A phenylalanine on a short helix, with a glutamate beside it and a lysine close by, is the most distinctive residue of this site. It belongs to a 2Fe-2S ferredoxin from the Aphanothecaceae, a small electron carrier, and the binder set against it was a nanobody. Structures and outcomes alike were computed, with a model's score rather than an experiment behind every verdict.

Target sequence: MSRTPKIDETFSVTLINEKRDLDKTILVSEREIILDIAEQEQLKLPYSCRAGACIDCLGKVVKGQVDQSEKALEFLKPDELKAGYVLLCACSPRSDCVIETHQAEELFGED

Starting nanobody: EVQLVESGGGLVQAGGSLRLSCAASGFTISDLYLTWYRQAPGKEREWVAAINSNGITAYADSVKGRFTISRDNSKNTVYLQMNSLKPEDTAVYYCNVVDLSLGGHVRYYWGQGTQVTVSS

Backbone model:
């Protein structure tokens, strides 16, 4: 008695950031974490907690859909979620997506 | 003028405690993301703790159980209570505030840092 394994759907995740000359497409399954696969592809994306509880890994979905962990959904505000903000260390794709990275860049607050 | 000013650092013996403050002026922190970082000489800046607008907190494994981040909105100030300090905690501590509410634009505010030195 064996179960037929479920075949995870794999999506194209395009990571972009103009200031860093980043435009890279990686293949991420619906069960994989985007940040983890980006690191396997040797992309240096920012992170700290890796648990959906800080904003260092902040990205912004431009096209497509992701699923974020319950902790990430609690950490970000509903309006920010609606605007497309995601925590790359705690999300997986649900469609082909385009995501802007480095949304929590370290900048001094000069005006 | 927008400012973040850290204070409360100093020299302390291992096992001791310090409370860092980060006071904001020129803007209100109540709906913003607040983070403490630290940087030791010759090392990269390290994330320490974060608190969101709803009071949800997170900590680096190296400080969990010893450090507590909190916010007092009436004083427009973020705190980092540091207990059971170790020489490895020696660093300049920075507070950071991130505002995501600006119509799709992210704004960052950084303080200038406060030195914490833990002697053995």

Numbering is sequential along each chain rather than by an antibody scheme. At the start, the nanobody's Y33, N52 and I56 surrounded that phenylalanine, the target's F75. The framework met the target's loop from S48 to D56, and CDR3 reached across to its L58, Y85 and the stretch from Q103 to L107. Each candidate carried replacements in the nanobody and was compared with the reference, the best design up to that point.

The first candidate, Y33→H in CDR1 with Y108→F in CDR3, was level with the reference by the score and was not kept. Histidine still lay against the target's I55 and F75 and hydrogen-bonded to E80, but lost tyrosine's bonds to the backbone of F75 and K77. Phenylalanine, lacking a hydroxyl, gave up the bonds to the target's backbone at Q103 to E105. Apparently neither set was indispensable.

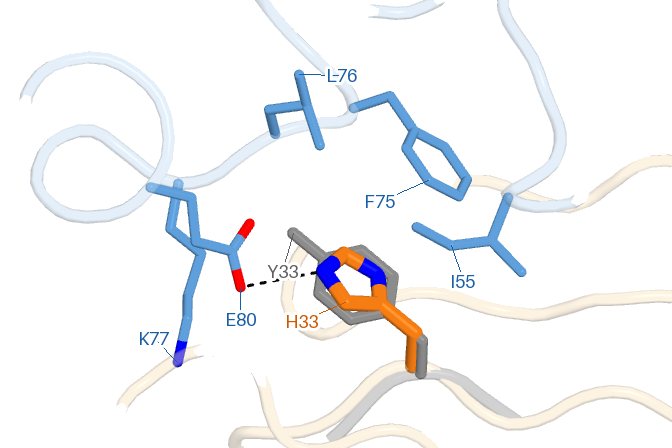
Y33→H near the target's I55, F75, K77 and E80, with the old side chain in gray, the new one in orange and target residues in blue. The close-ups each come from a single predicted structure, whose polar contacts are dashed; the text follows the consensus of the predictions, so the two can differ.

Y33→D with V98→M in CDR3 was inferior by the score, and the model could not place it with confidence. Aspartate would bring a negative charge toward the target's E80, while methionine would lengthen a side chain that had only grazed its I55. Either could have been responsible.

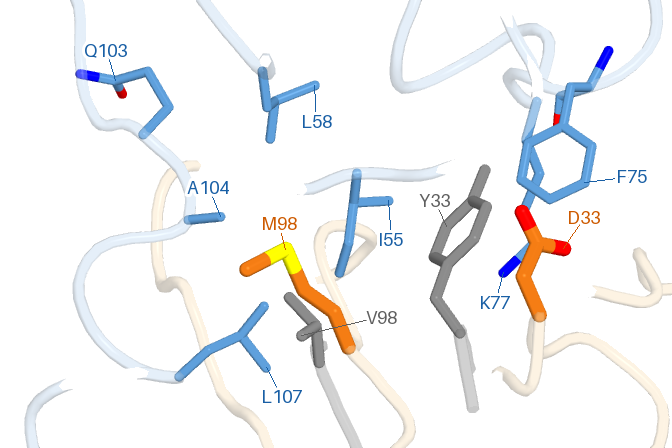
Y33→D and V98→M, with the target's I55, L58, F75 and K77.

Pairing Y33→F with Y108→F was expected to hurt, and gave no dependable pose. This candidate differed from the first only at position 33, so phenylalanine fared worse there than histidine. Its inability to hydrogen-bond to the target's E80 was one possible reason.

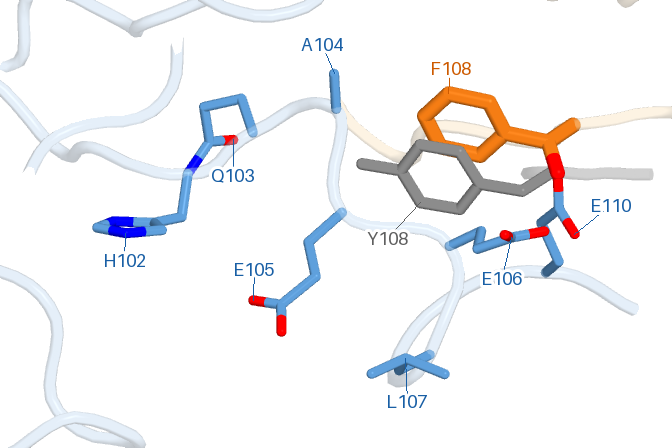
Y108→F beside the target's Q103, A104, E105 and L107.

L100→R, alone in CDR3, scored as inferior, with an uncertain placement. Leucine had rested against the target's L58 and E80. Arginine might seem a natural partner for the glutamate, but the result suggested that nonpolar contact mattered more here.

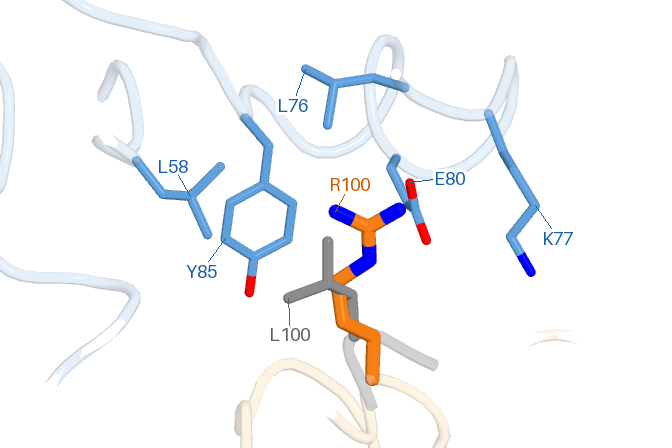
L100→R, laid onto the earlier design's pose, near the target's L58, E80 and Y85.

The single CDR2 replacement I56→N was also expected to hurt, and left the pose unresolved. Isoleucine had leaned on the target's E74 and F75, and a small polar amide is probably a poorer cover for an aromatic ring.

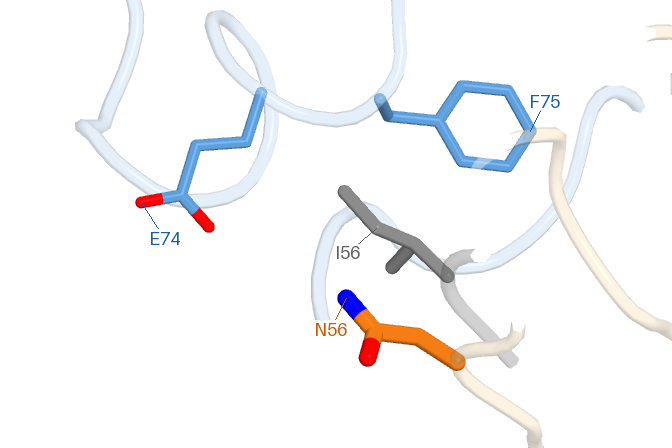
I56→N next to the target's E74 and F75.

With A50→F in CDR2, the candidate was inferior by the score. Alanine had just brushed the target's A53 and F75. A phenyl ring may have been too large for the gap, though no reliable structure emerged to show it.

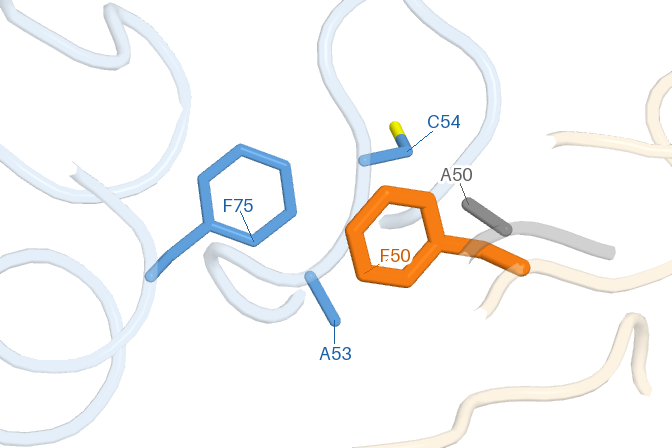
A50→F among the target's A53, C54 and F75.

Y33→M with Y108→L made no appreciable difference to the score, so the reference stood. Methionine touched the target's I55 and F75, and leucine its A104, E106 and L107, with none of the tyrosines' hydrogen bonds. Packing alone could apparently serve, so a missing hydrogen bond could not fully explain the result for phenylalanine at 33.

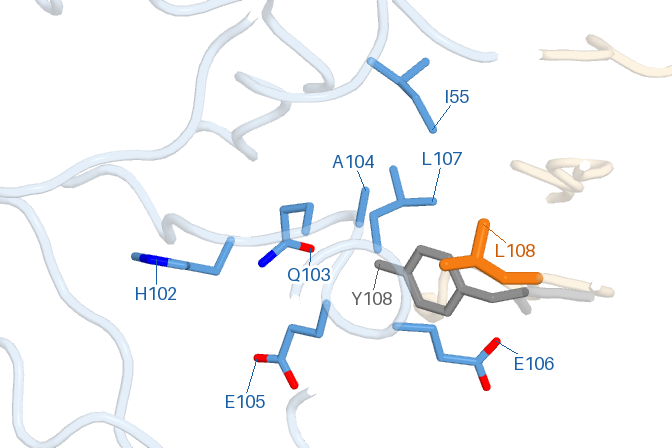
Y108→L beside the target's A104, E106 and L107.

The combination of N52→T in CDR2 and L100→K was expected to hurt, and could not be positioned reliably. Asparagine had bonded to the backbone of the target's F75, which the shorter threonine might not reach. Lysine, like arginine before it, put a charge where leucine had met the target's L58. The two effects could not be separated.

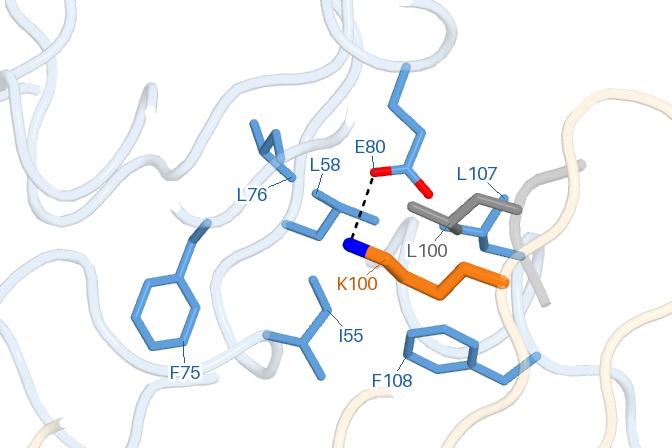
L100→K near the target's L58, L76 and E80.

Y33→Q with H105→W in CDR3 came out inferior, without a trustworthy pose. Glutamine offered less nonpolar surface for the target's I55 and F75, and tryptophan added bulk where histidine had barely reached its Y85. Neither could be singled out.

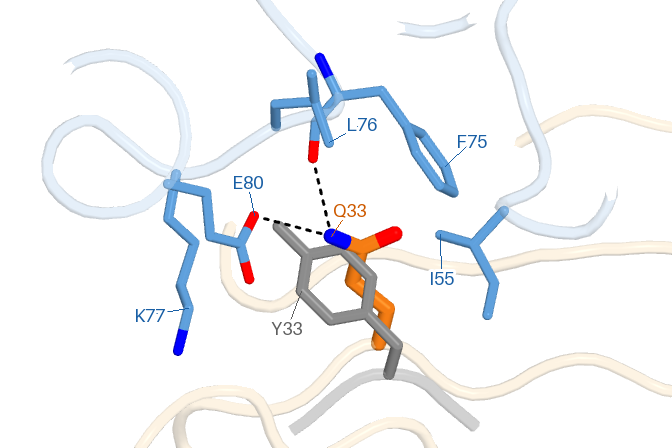
Y33→Q with the target's I55, F75, K77 and E80.

For S53→T in CDR2 with Y108→K, the score was essentially unchanged, and neither was retained. Threonine skimmed the target's K77 as serine had. Lysine traded tyrosine's backbone bonds for a salt bridge to the target's D56 and contact with E106. Position 108 seemed to accept quite varied chemistry.

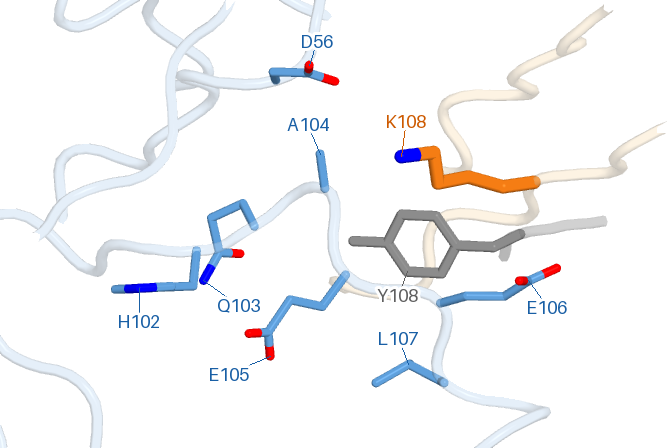
Y108→K with the target's D56, A104 and E106.

A58→G in CDR2 with Y108→M was superior by the score and became the reference. Glycine largely withdrew from the target's A53, while the nanobody's A50 settled against C54. Methionine lay on the target's A104 and E106 without hydrogen bonds. Losing a methyl group may have let CDR2 sit closer, but the gain belonged to the pair.

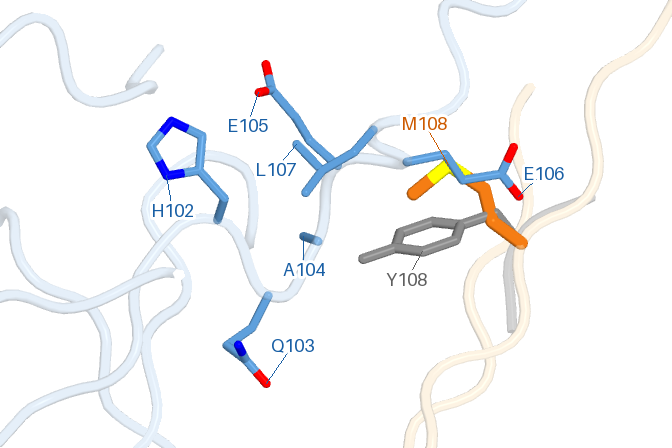
Y108→M alongside the target's A104, E106 and L107.

A50→D with V98→L was expected to hurt, despite a richer set of contacts. Aspartate stayed on the target's C54 and bonded to the backbone of I55. Leucine extended valine's contact with I55 to A104, and the nanobody's L100 reached the target's Y85. Burying a carboxylate near the target's D56, or crowding at 98, may have outweighed these additions.

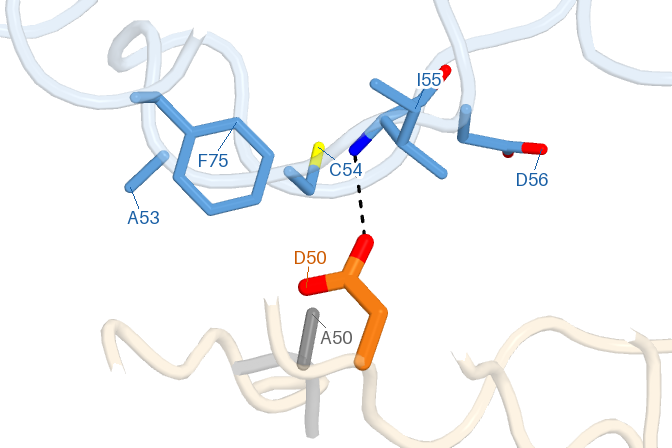
A50→D near the target's C54, I55 and D56.

Two CDR3 replacements, G103→S and H105→Q, were together expected to help, and both were carried forward. Neither new residue touched the target consistently, and histidine's faint contact with it disappeared. Elsewhere in the loop, however, L100 packed against the target's Y85, S101 formed a backbone hydrogen bond with that residue, and L102 met the target's D79. The benefit was probably indirect, through the shape of the loop.

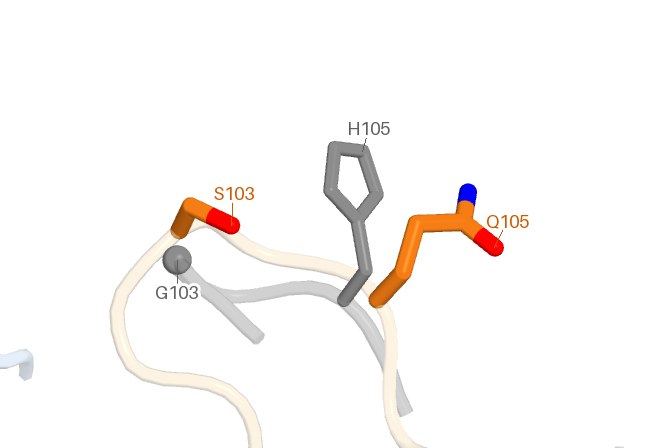
H105→Q and G103→S, with no target residue close enough to be drawn.

L100→T with V106→M, also in CDR3, was far inferior by the score. Threonine hydrogen-bonded to the target's K77 and E80 but left L58 and Y85, both of which the methionine now touched. The new contacts of the nanobody's S101 and L102 vanished, as did that of A50. The added polar bonds seemed a poor exchange for a well-seated loop.

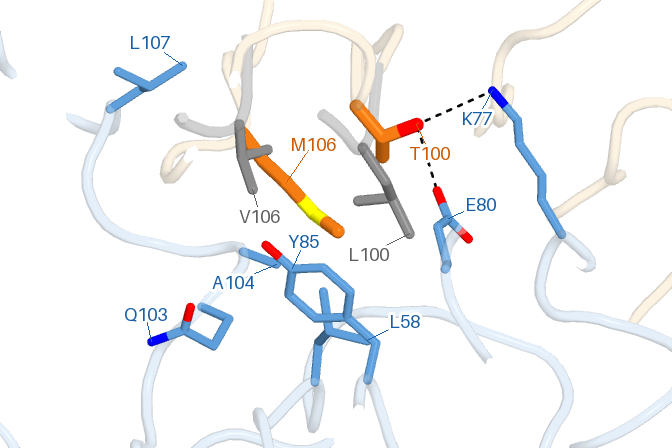
V106→M and L100→T, with the target's L58, K77, E80 and Y85.

Y33→L with G58→Y was expected to hurt badly, and no convincing pose was found. Leucine removed the ring and hydroxyl that had engaged the target's F75 and E80, although methionine had managed without them. Tyrosine at 58 put a large ring where only glycine or alanine had faced the target's A53, so crowding was plausible but unproven.

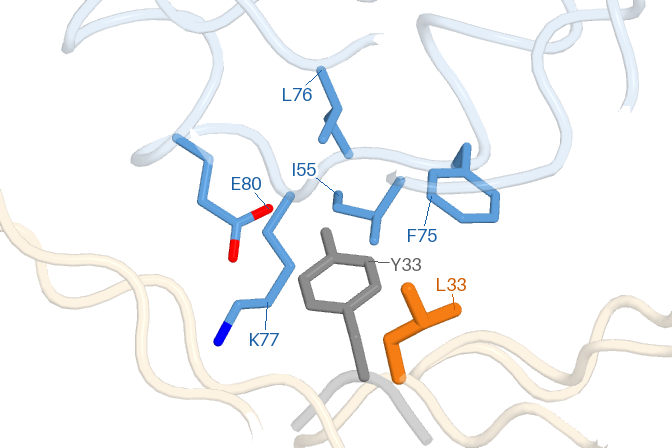
Y33→L amid the target's I55, F75, L76 and E80.

The score fell steeply for N52→V with M108→G, marking the candidate as much inferior. Valine kept contact with the target's F75 but could not bond to its backbone. Glycine hardly reached the target's L107, on which methionine had been resting in the reference. The nanobody's S101 and L102 also lost their holds on the target's Y85 and E80, so the interface thinned in several places.

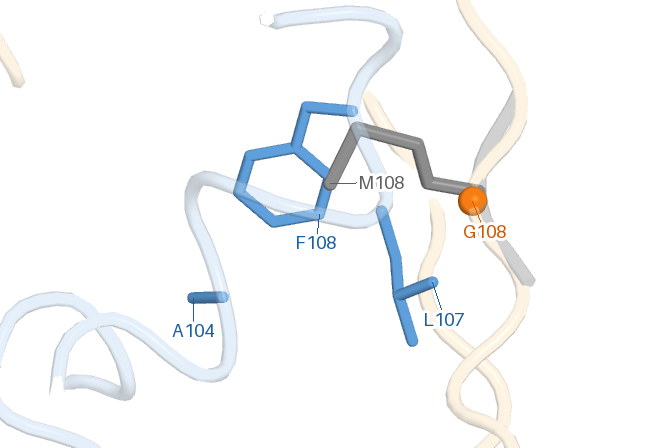
M108→G near the target's A104, L107 and F108.

D31→N in CDR1 with I56→R was inferior by the score. The bond from position 31 to the target's K77 survived, as suits a bond made through backbone. Arginine stayed against the target's E74 and F75 and added a salt bridge to E74, while the nanobody's M108 lost the target's L107. An exposed salt bridge often earns little, because water competes for both charges.

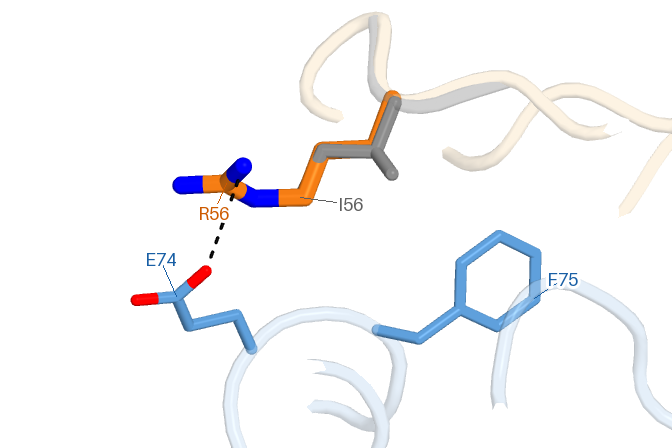
I56→R beside the target's E74 and F75.

V98→A on its own was expected to help, and it entered the reference. Alanine only grazed the target's I55, where valine had pressed on it, and the nanobody's V106 gained contact with the target's Q103. A smaller residue at the base of CDR3 may have let the loop settle, consistent with the poorer showing of candidates carrying methionine or leucine there.

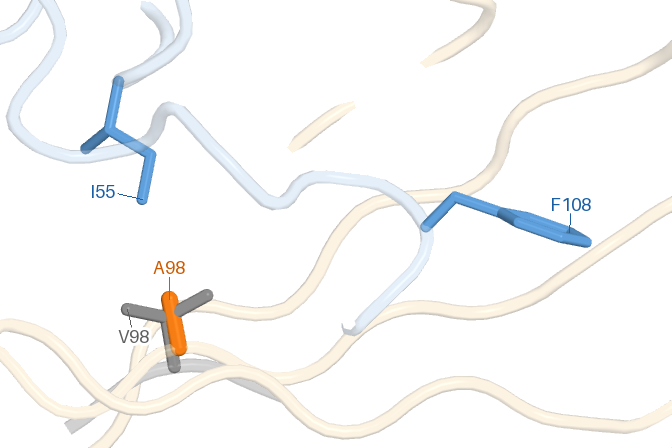
V98→A with the target's I55 and F108.

L32→K in CDR1 with I56→R ranked as inferior and was dropped. Position 32 had no lasting target contact before or after. Arginine again covered the target's E74 and F75 and paired with E74, and the nanobody's W47 gained the target's D56. The contacts did not explain the decline, but all three candidates that gave up I56 had scored lower.

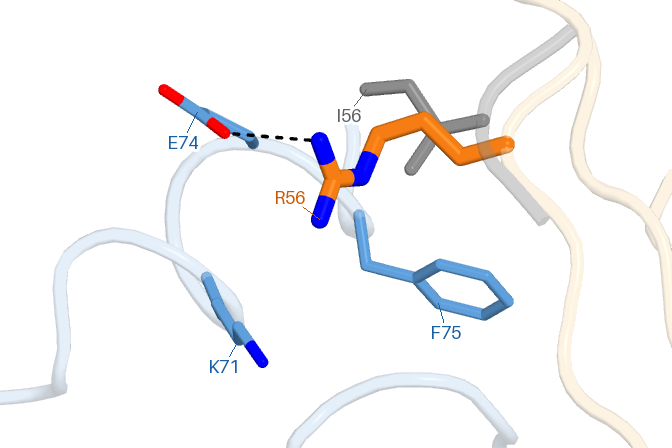
I56→R near the target's K71, E74 and F75.

The best design overall carried A58→G, V98→A, G103→S, H105→Q and Y108→M. It was far superior to the start by the score, though its predicted interface was only moderately confident.

Final nanobody: EVQLVESGGGLVQAGGSLRLSCAASGFTISDLYLTWYRQAPGKEREWVAAINSNGITGYADSVKGRFTISRDNSKNTVYLQMNSLKPEDTAVYYCNVADLSLSGQVRMYWGQGTQVTVSS

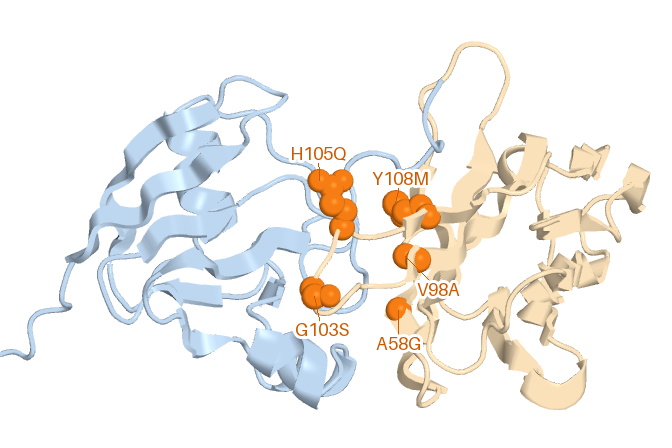
The whole final complex, with the target in pale blue, the nanobody in pale orange and side chains that differ from the start as orange spheres.

The predictions favor a binder that encloses the target's F75. That means tyrosine at 33, which also reaches the target's I55 and E80, asparagine at 52 for the nearby backbone, and nonpolar isoleucine at 56. Histidine and methionine were tolerated at 33 in paired replacements, but brought no gain. The framework's Y37, W47 and W110, never varied, meet the target's D56, cysteine loop and L107.

In CDR3, the predictions favor leucine at 100 against the target's L58, E80 and Y85, with a loop shape that brings S101, L102 and V106 onto the surface, as seen with serine at 103 and glutamine at 105. Position 108 accepts varied side chains of some size, with methionine in the best design, while 50, 58 and 98 appear best kept small. They disfavor bulk at those three positions, polar or charged substitutes at 56 and 100, and the exchange of close nonpolar packing for an extra salt bridge or hydrogen bond, even on so acidic a target.